# Substitutions in a nanobody directed at an HNH nuclease domain

A glutamate at the end of a helix near the C terminus stood out in this site, where the starting nanobody surrounded it with aromatic, polar and charged side chains. The target was an HNH nuclease domain-containing protein, of which the sequence below may be a single domain. All structures and outcomes came from computational prediction, and none was measured in an experiment.

Target: MDAALTRLVWQRAKGCCEYCQTPQAADEIAFQIDHVMARKHGGPTTVDNLCLSCFHCNSSKGSDIATLAPRTRRLVPLFNPRRQEWPRHFRWEGAYQVGRTQIGDATIVLLKINDPFRVDLRETLIEEGVFPPV

Starting nanobody: EVQLLESGGGEVQPGGSLRLSCAASGFTFSSYWMSWYRQAPGKQREWVSVIYRSGSTNYAESVKGRFTISRDNAKNTLYLQMSSLRAEDTAVYYCARKDFTGSGGAIDSWGQGTLVTVKP

Backbone model:
Amino acid sequence: MDAALTRLVWQRAKGCCEYCQTPQAADEIAFQIDHVMARKHGGPTTVDNLCLSCFHCNSSKGSDIATLAPRTRRLVPLFNPRRQEWPRHFRWEGAYQVGRTQIGDATIVLLKINDPFRVDLRETLIEEGVFPPV
Amino acid sequence: EVQLLESGGGEVQPGGSLRLSCAASGFTFSSYWMSWYRQAPGKQREWVSVIYRSGSTNYAESVKGRFTISRDNAKNTLYLQMSSLRAEDTAVYYCARKDFTGSGGAIDSWGQGTLVTVKP
Repeated sequence: MDAALTRLVWQRAKGCCEYCQTPQAADEIAFQIDHVMARKHGGPTTVDNLCLSCFHCNSSKGSDIATLAPRTRRLVPLFNPRRQEWPRHFRWEGAYQVGRTQIGDATIVLLKINDPFRVDLRETLIEEGVFPPV
Repeated sequence: EVQLLESGGGEVQPGGSLRLSCAASGFTFSSYWMSWYRQAPGKQREWVSVIYRSGSTNYAESVKGRFTISRDNAKNTLYLQMSSLRAEDTAVYYCARKDFTGSGGAIDSWGQGTLVTVKP
């Protein structure tokens, strides 16, 4: 993947995970450029299918593009940062990411966004005055 | 000019302890996140621990429960108390200042390093 594409993905994301909004500056583990639709599913390496993700969101998502919504058990797609607006699906309640839609709820659960260690980090970042990002 | 000067490295037996210090000058020490990194021979530099302005801390999984980071803002000094040392802890240890205001986030200042050797 060329340097121009890499720079575009990082700049577009403003250095933050496009799923949980954690800034790279506040994390000691390098973020990765991830395919929104994995190559396994025919996802292309293009600006319209790439996002910046933190290590934990990337690891938890793997190649998944859909999961079961927690309350309804319906199969729904994961949040797609290239086609969907983050605020339509999520909001912050303190250090907890809260879904506004079934897609949001399912994404939070699958990506383990509210695991205790992640919430603990965000609590620290809020105390430090650097979260949520602007 | 920002300066970070590490000390306290040396040779130690497995299971032993060392305390590293980092004397900081040239900036408002209490206003920065401070970190320890280490680099073993032939390997990339890796993060060890961070201490935030509030005094909250975080650790790499490989050192949790064995290392304790602390700071004394009155003395402009960062510390790393290392215990239960293992051969894999052998490395040059670096004090680092984190720039959390920049895009992408980076360590903007490094010390010269202090060598810790855990004998086989």

With each chain numbered sequentially, that glutamate was target Glu128. It met binder Trp33 in the first binding loop (CDR1) and Tyr52, Arg53 and Ser54 in CDR2. Target Glu28, in a loop, met the binder's framework residues Tyr37 and Trp47, along with Lys98 of CDR3. Each step was made on the current lead, initially the starting nanobody, and compared with it.

## R53H and K98M

R53H in CDR2 with K98M in CDR3 was predicted to diminish binding greatly. Arg53 had formed a salt bridge with target Glu128, while Lys98 had paired with target Glu28 and hydrogen-bonded to the backbone of Ala25. The variant could not be placed reliably, perhaps because it offered less positive charge to an acidic surface. Neither substitution was kept.

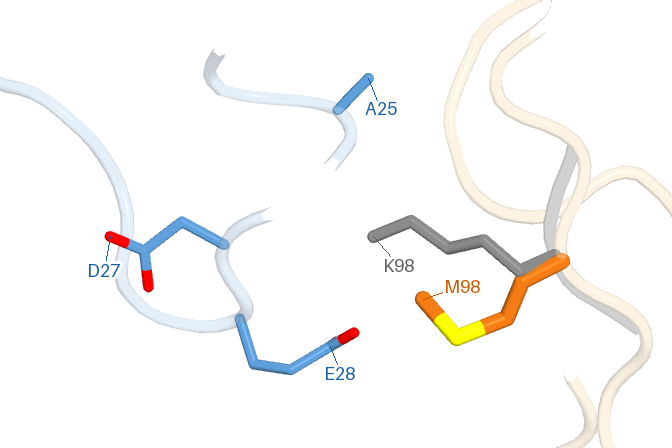
K98M near target Ala25, Asp27 and Glu28, laid onto the earlier pose, with the old side chain gray, the new one orange and target residues blue. Here and below, any dashes link polar atoms that lie close in one sampled model; some don't hold up in repeat predictions, and the text doesn't count them.

## R53H

R53H alone was also computed to be highly unfavorable and was dropped. Arginine had engaged both the carboxylate and the backbone of target Glu128, which the shorter, mostly neutral histidine probably could not do. No dependable complex emerged, so this substitution was enough to account for the previous result.

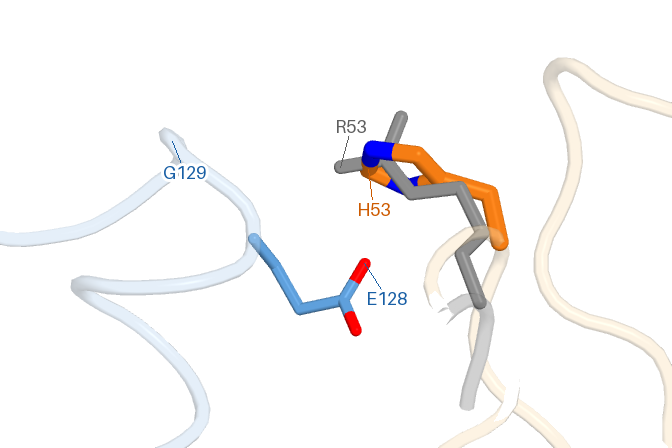
R53H beside target Glu128 and Gly129.

## K98R and I107A

With K98R and I107A in CDR3, predicted binding was far weaker, and the pair was discarded. Lys98 had contacted target Ala25 and Glu28, whereas Ile107 had no consistent partner. The variant's placement was uncertain. Since arginine preserved the charge, its larger head group or an altered loop shape around Ala107 may have been responsible.

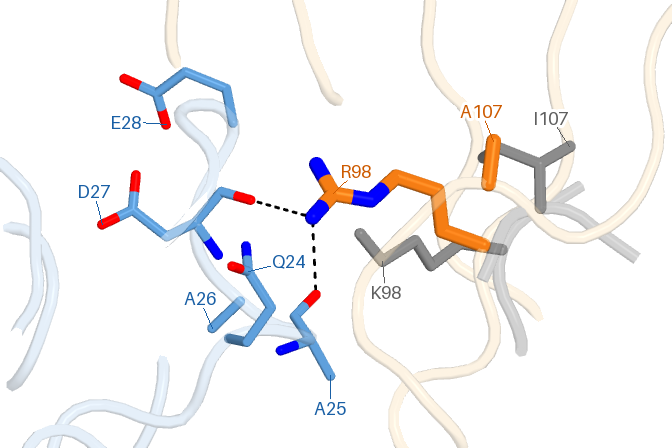
K98R and I107A with the target stretch from Gln24 to Glu28.

## S35N and F100L

S35N in CDR1 and F100L in CDR3 left predicted binding essentially unchanged and were not adopted. Asn35 only grazed target Glu28, as serine had. Leu100 lost the packing of Phe100 against target Val130, suggesting that this contact was dispensable in this setting.

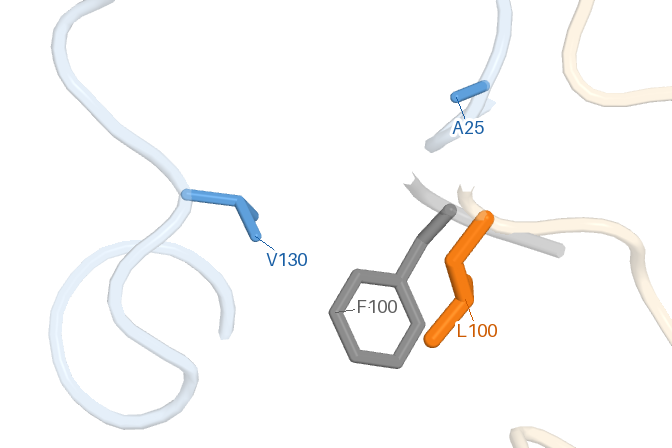
F100L near target Ala25 and Val130.

## Y52F and S54R

Y52F and S54R, both in CDR2, were predicted to boost binding and entered the current lead. Phe52 lay against target Thr124 and Glu128 just as tyrosine had. Arg54 gave up serine's side-chain hydrogen bond to target Glu128, kept the one from its own backbone, and added one to the backbone of Glu127. Positive charge plausibly suited these glutamates, although neither substitution was tested alone.

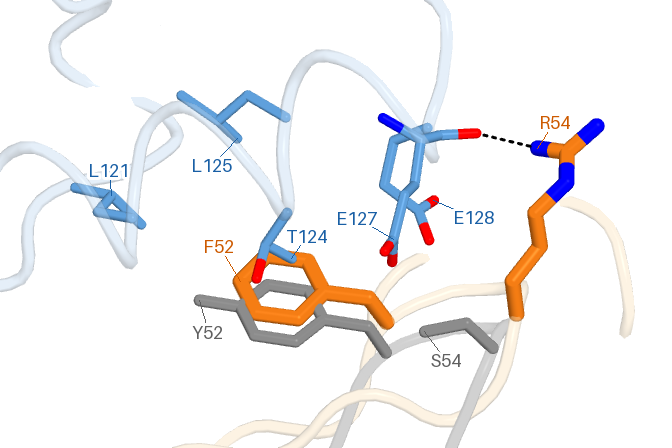
Y52F and S54R with target Leu121, Thr124, Leu125, Glu127 and Glu128.

## S56L and G105Y

S56L in CDR2 with G105Y in CDR3 gave a much poorer predicted binder, which was set aside. Ser56 had touched target Thr124 and hydrogen-bonded to Glu127, while Gly105 had brushed target Gln24 and Ala25. No reliable arrangement was found. Loss of the serine hydroxyl and crowding by tyrosine were both possible causes.

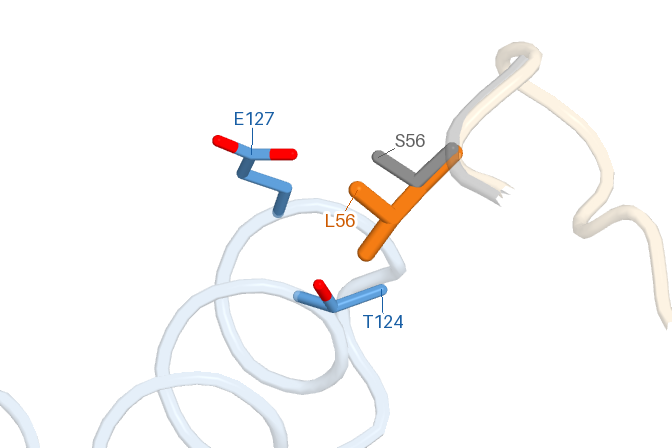
S56L, laid onto the earlier pose, beside target Thr124 and Glu127.

## G104L and G105I

The CDR3 pair G104L and G105I was computed to be strongly unfavorable and was not retained. Both glycines had only skimmed target Gln24 and Ala25, so lost contacts hardly explained why the variant had no clear position on the target. Glycine permits backbone turns that other residues resist, and replacing both may have distorted the loop.

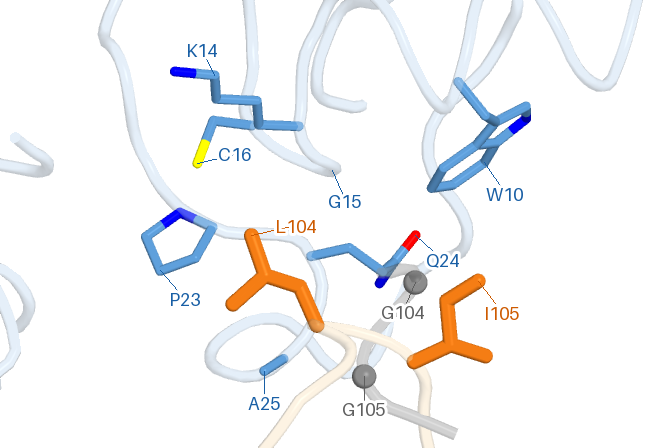
G104L and G105I, laid onto the earlier pose, with target residues including Trp10, Lys14, Gln24 and Ala25.

## W33V and F100G

The variant with W33V in CDR1 and F100G in CDR3 was expected to be a far weaker binder and was rejected. Trp33 had spanned target Ala25, Ala26, Leu125, Glu128 and Val130 while hydrogen-bonding to Glu128, and Phe100 had also covered Val130. Removing both aromatic side chains probably hollowed out the nonpolar center of the interface, and no trustworthy complex was obtained.

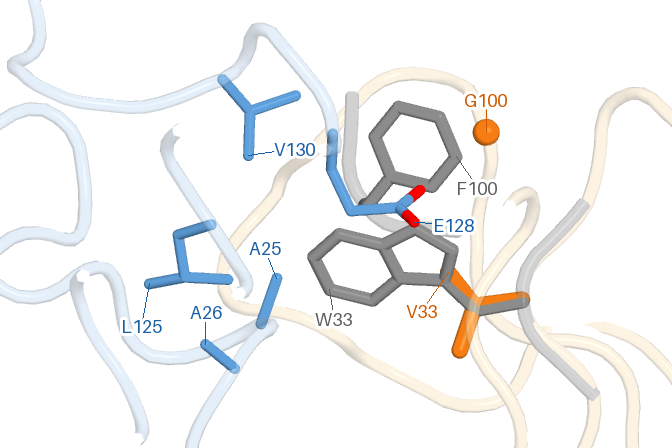
W33V and F100G, laid onto the earlier pose, with target Ala25, Ala26, Leu125, Glu128 and Val130.

## K98H and F100V

K98H with F100V was predicted to diminish binding sharply, so the current lead stood. Lys98 had bonded to target Glu28 and the Ala25 backbone, and Phe100 had rested on target Val130. The new contacts could not be established. Because leucine had been tolerated at position 100, the lost lysine was the likelier cause, though valine could have contributed.

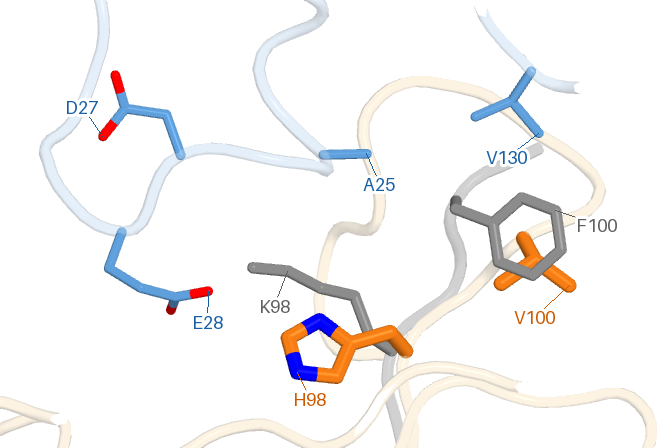
K98H and F100V, laid onto the earlier pose, near target Ala25, Asp27, Glu28 and Val130.

## R53Y

Predicted binding was much weaker with R53Y, and arginine was retained. Arg53 had held target Glu128 through a salt bridge and hydrogen bonds, whereas the tyrosine variant had no convincing placement. Together with R53H, this suggested that a polar ring could not replace a long, positively charged side chain here.

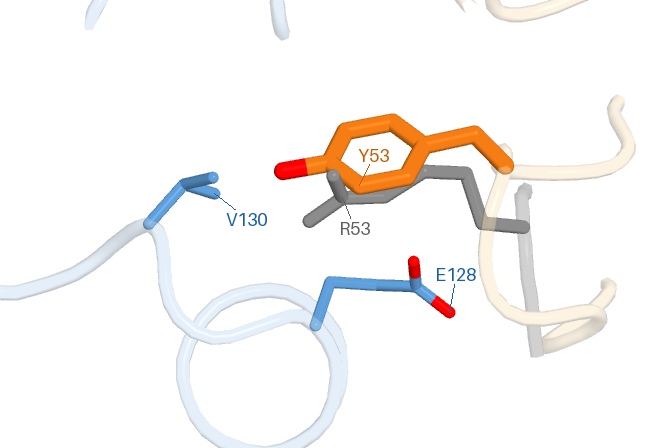
R53Y beside target Glu128 and Val130.

## N58R

N58R in CDR2 produced a better predicted binder, which became the current lead. Asn58 had made no persistent contact. Arg58 reached the target helix, forming a salt bridge with Asp120, hydrogen-bonding to the Phe117 backbone and lying against Leu121. Its length and charge apparently extended the interface along that helix.

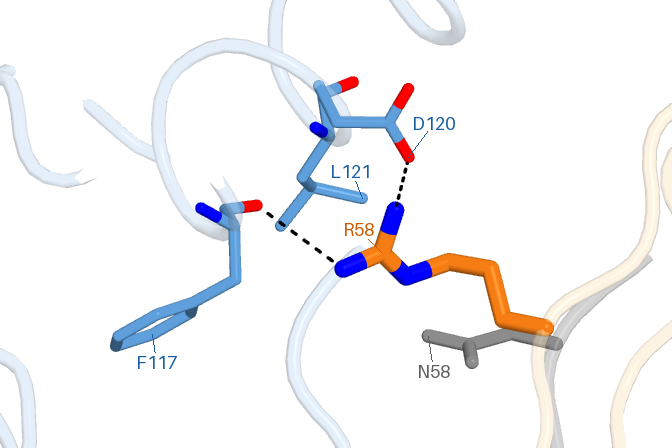
N58R with target Phe117, Asp120 and Leu121.

## R58L

R58L was computed to be unfavorable, and Arg58 stayed. Leucine lost the bonds to target Phe117 and Asp120 and scarcely reached Leu121. Elsewhere, binder Trp33 lost its packing against target Glu128. A shorter, purely nonpolar side chain therefore seemed insufficient at position 58.

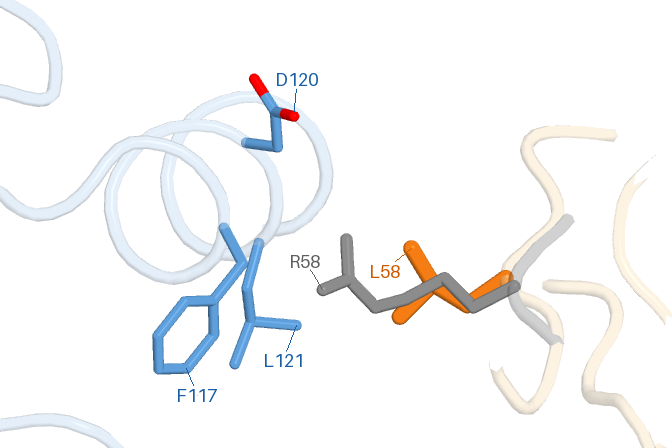
R58L with target Phe117, Asp120 and Leu121.

## W33M and F100V

W33M with F100V was expected to make a much weaker binder and was not carried forward. Trp33 had covered target Ala26, Leu125, Glu128 and Val130, with Phe100 also on Val130, but the variant's binding mode was unresolved. Methionine lacks tryptophan's broad ring and hydrogen-bond donor, a plausible explanation that could not be separated from the effect of Val100.

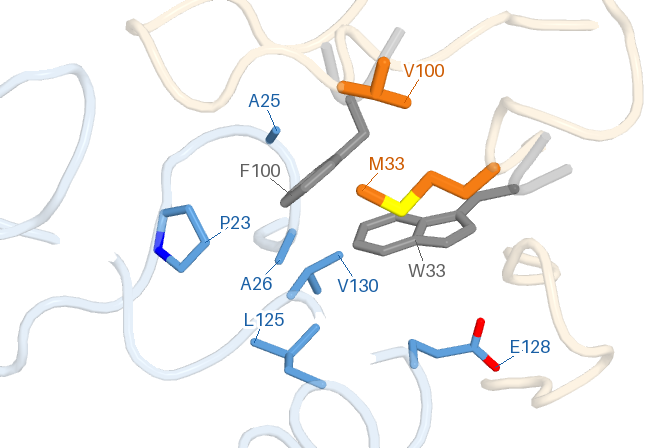
W33M and F100V with target residues including Ala26, Leu125, Glu128 and Val130.

## R54Y and K98V

Predicted binding was far weaker after R54Y and K98V, and both were dropped. Tyr54 kept a backbone hydrogen bond to target Glu128 and leaned on that residue, but lost arginine's contacts with Glu127. Val98 only grazed target Ala25, losing the salt bridge to Glu28 and the hydrogen bonds to the Ala25 and Asp27 backbones. New contacts of binder Trp33 with target Ala25, and of binder Gly104 with target Gln24, apparently did not offset these losses.

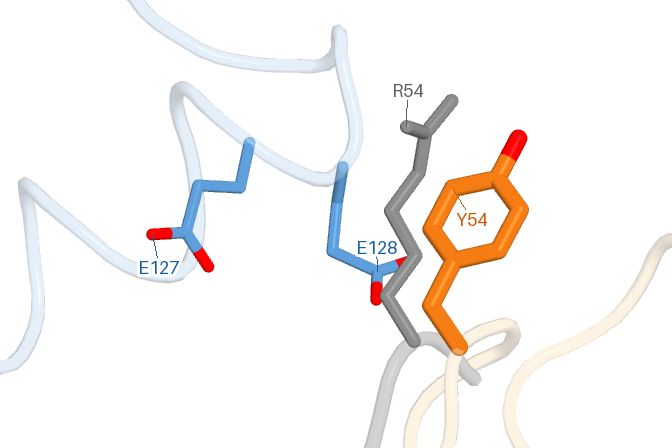
R54Y beside target Glu127 and Glu128.

## F52N and K98R

F52N with K98R yielded a far poorer predicted binder, leaving the current lead unchanged. Phe52 had lain on target Thr124 and Glu128, and Lys98 had engaged target Ala25, Asp27 and Glu28. The variant could not be positioned with confidence. Lost aromatic packing may have mattered, but a second setback involving K98R also hinted that charge alone was not enough at position 98.

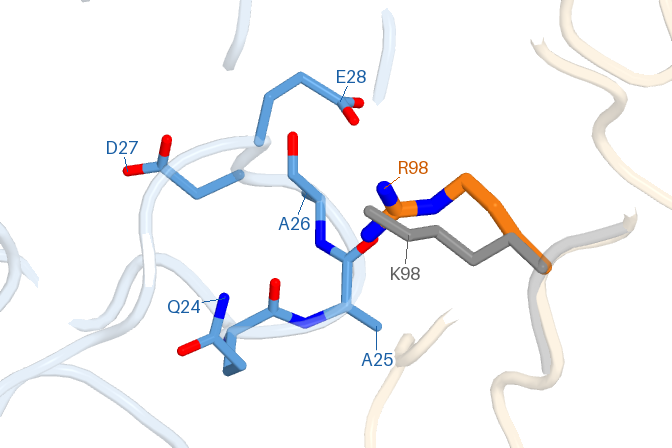
K98R, laid onto the earlier pose, along target Gln24 to Glu28.

## S56L and G104T

S56L with G104T was computed to be very unfavorable and was discarded. Ser56 had hydrogen-bonded to target Glu127, and Gly104 had lightly touched target Gln24 and Ala25. No clear complex was predicted. The recurrence of S56L pointed toward a role for the hydroxyl, although a glycine had also been replaced on each occasion.

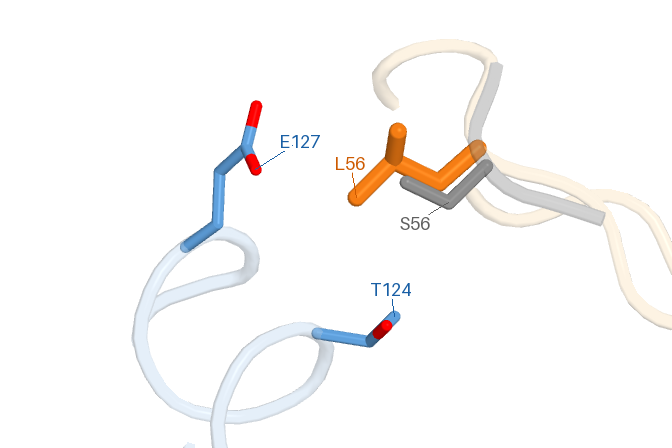
S56L near target Thr124 and Glu127.

## G105A and D108T

G105A and D108T in CDR3 were predicted to boost binding, and both joined the current lead. Ala105 brushed target Lys14 and Gly15 as well as Ala25, which glycine had grazed, and position 108 had no stable contact before or after. The larger changes lay elsewhere. Binder Gly104 gained backbone-to-backbone hydrogen bonds with target Gln24 and Ala25, and binder Trp33 gained packing against Ala25 while Lys98 lost its hold on that residue. Alanine may have reshaped the loop, or removing aspartate may have eased repulsion from the acidic site.

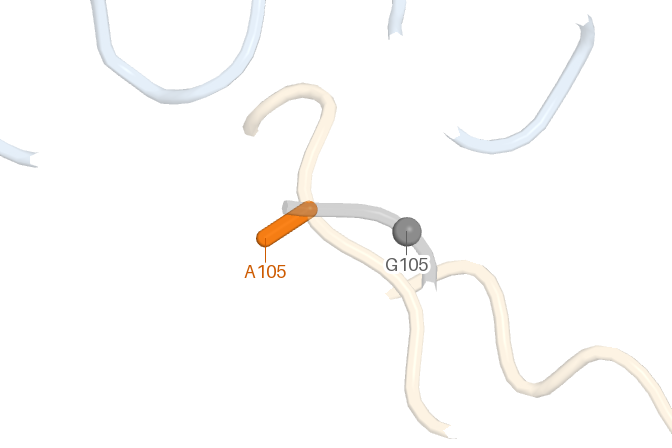
G105A, with the old binder laid onto the new pose and no target residue near enough to draw.

## F52Y and G104F

With F52Y and G104F, predicted binding was weaker, and neither was kept. Tyr52 preserved the packing against target Thr124 and Glu128. Phe104 reached target Trp10 but gave up the backbone hydrogen bonds to Gln24 and Ala25, and binder Trp33 also lost contact with Ala25. These losses probably outweighed both the new packing and the bonds that binder Tyr37 and Lys98 regained with target Glu28.

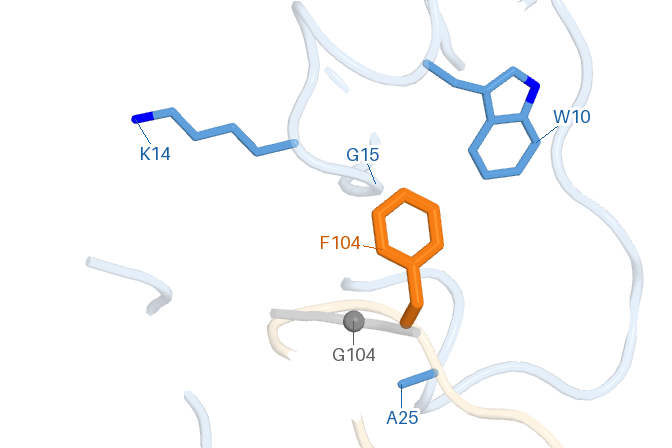
G104F, with the old binder laid onto the new pose, near target Trp10, Lys14, Gly15 and Ala25.

## Y52F, S54R, N58R, G105A and D108T combined

The best design carried these five substitutions. It was expected to be a far stronger binder than the starting nanobody, although its interface was predicted with only moderate confidence.

Final nanobody: EVQLLESGGGEVQPGGSLRLSCAASGFTFSSYWMSWYRQAPGKQREWVSVIFRRGSTRYAESVKGRFTISRDNAKNTLYLQMSSLRAEDTAVYYCARKDFTGSGAAITSWGQGTLVTVKP

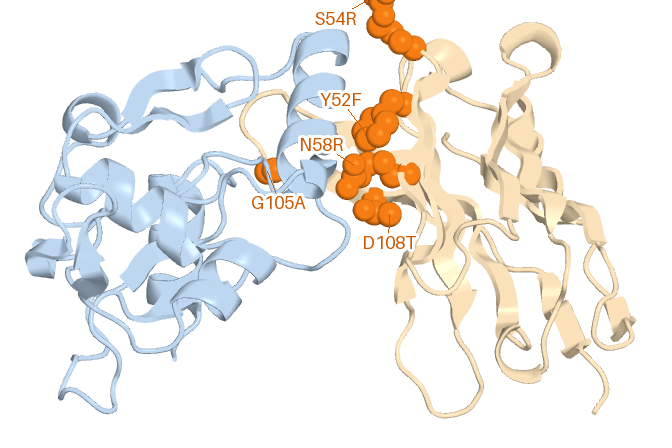
The final complex, with the target pale blue, the binder pale orange and side chains that differ from the start as orange spheres.

## What the predictions favored

The predictions favored long, positively charged binder side chains along the target's acidic helix: Arg53 at Glu128, Arg58 at Asp120 and, less certainly, Arg54 at Glu127. Positions 53 and 58 had the firmest support because each was varied alone. Paired substitutions suggested keeping Trp33 across the nonpolar patch, an aromatic ring at position 52, and the small, polar Ser56 beside target Glu127. Phe100 added packing, but leucine was tolerated there.

In CDR3, the favored combination was Gly104, whose backbone paired with target Gln24 and Ala25, with a small Ala105 and a neutral Thr108. Lysine remained the safest choice at position 98, since every variant replacing it fared much worse, although it was never changed alone and was not among the final design's main contacts. The changes to avoid, by these predictions, were removing positive charge opposite the target's carboxylates, shrinking Trp33, putting leucine at position 56, and adding bulk at positions 104 and 105.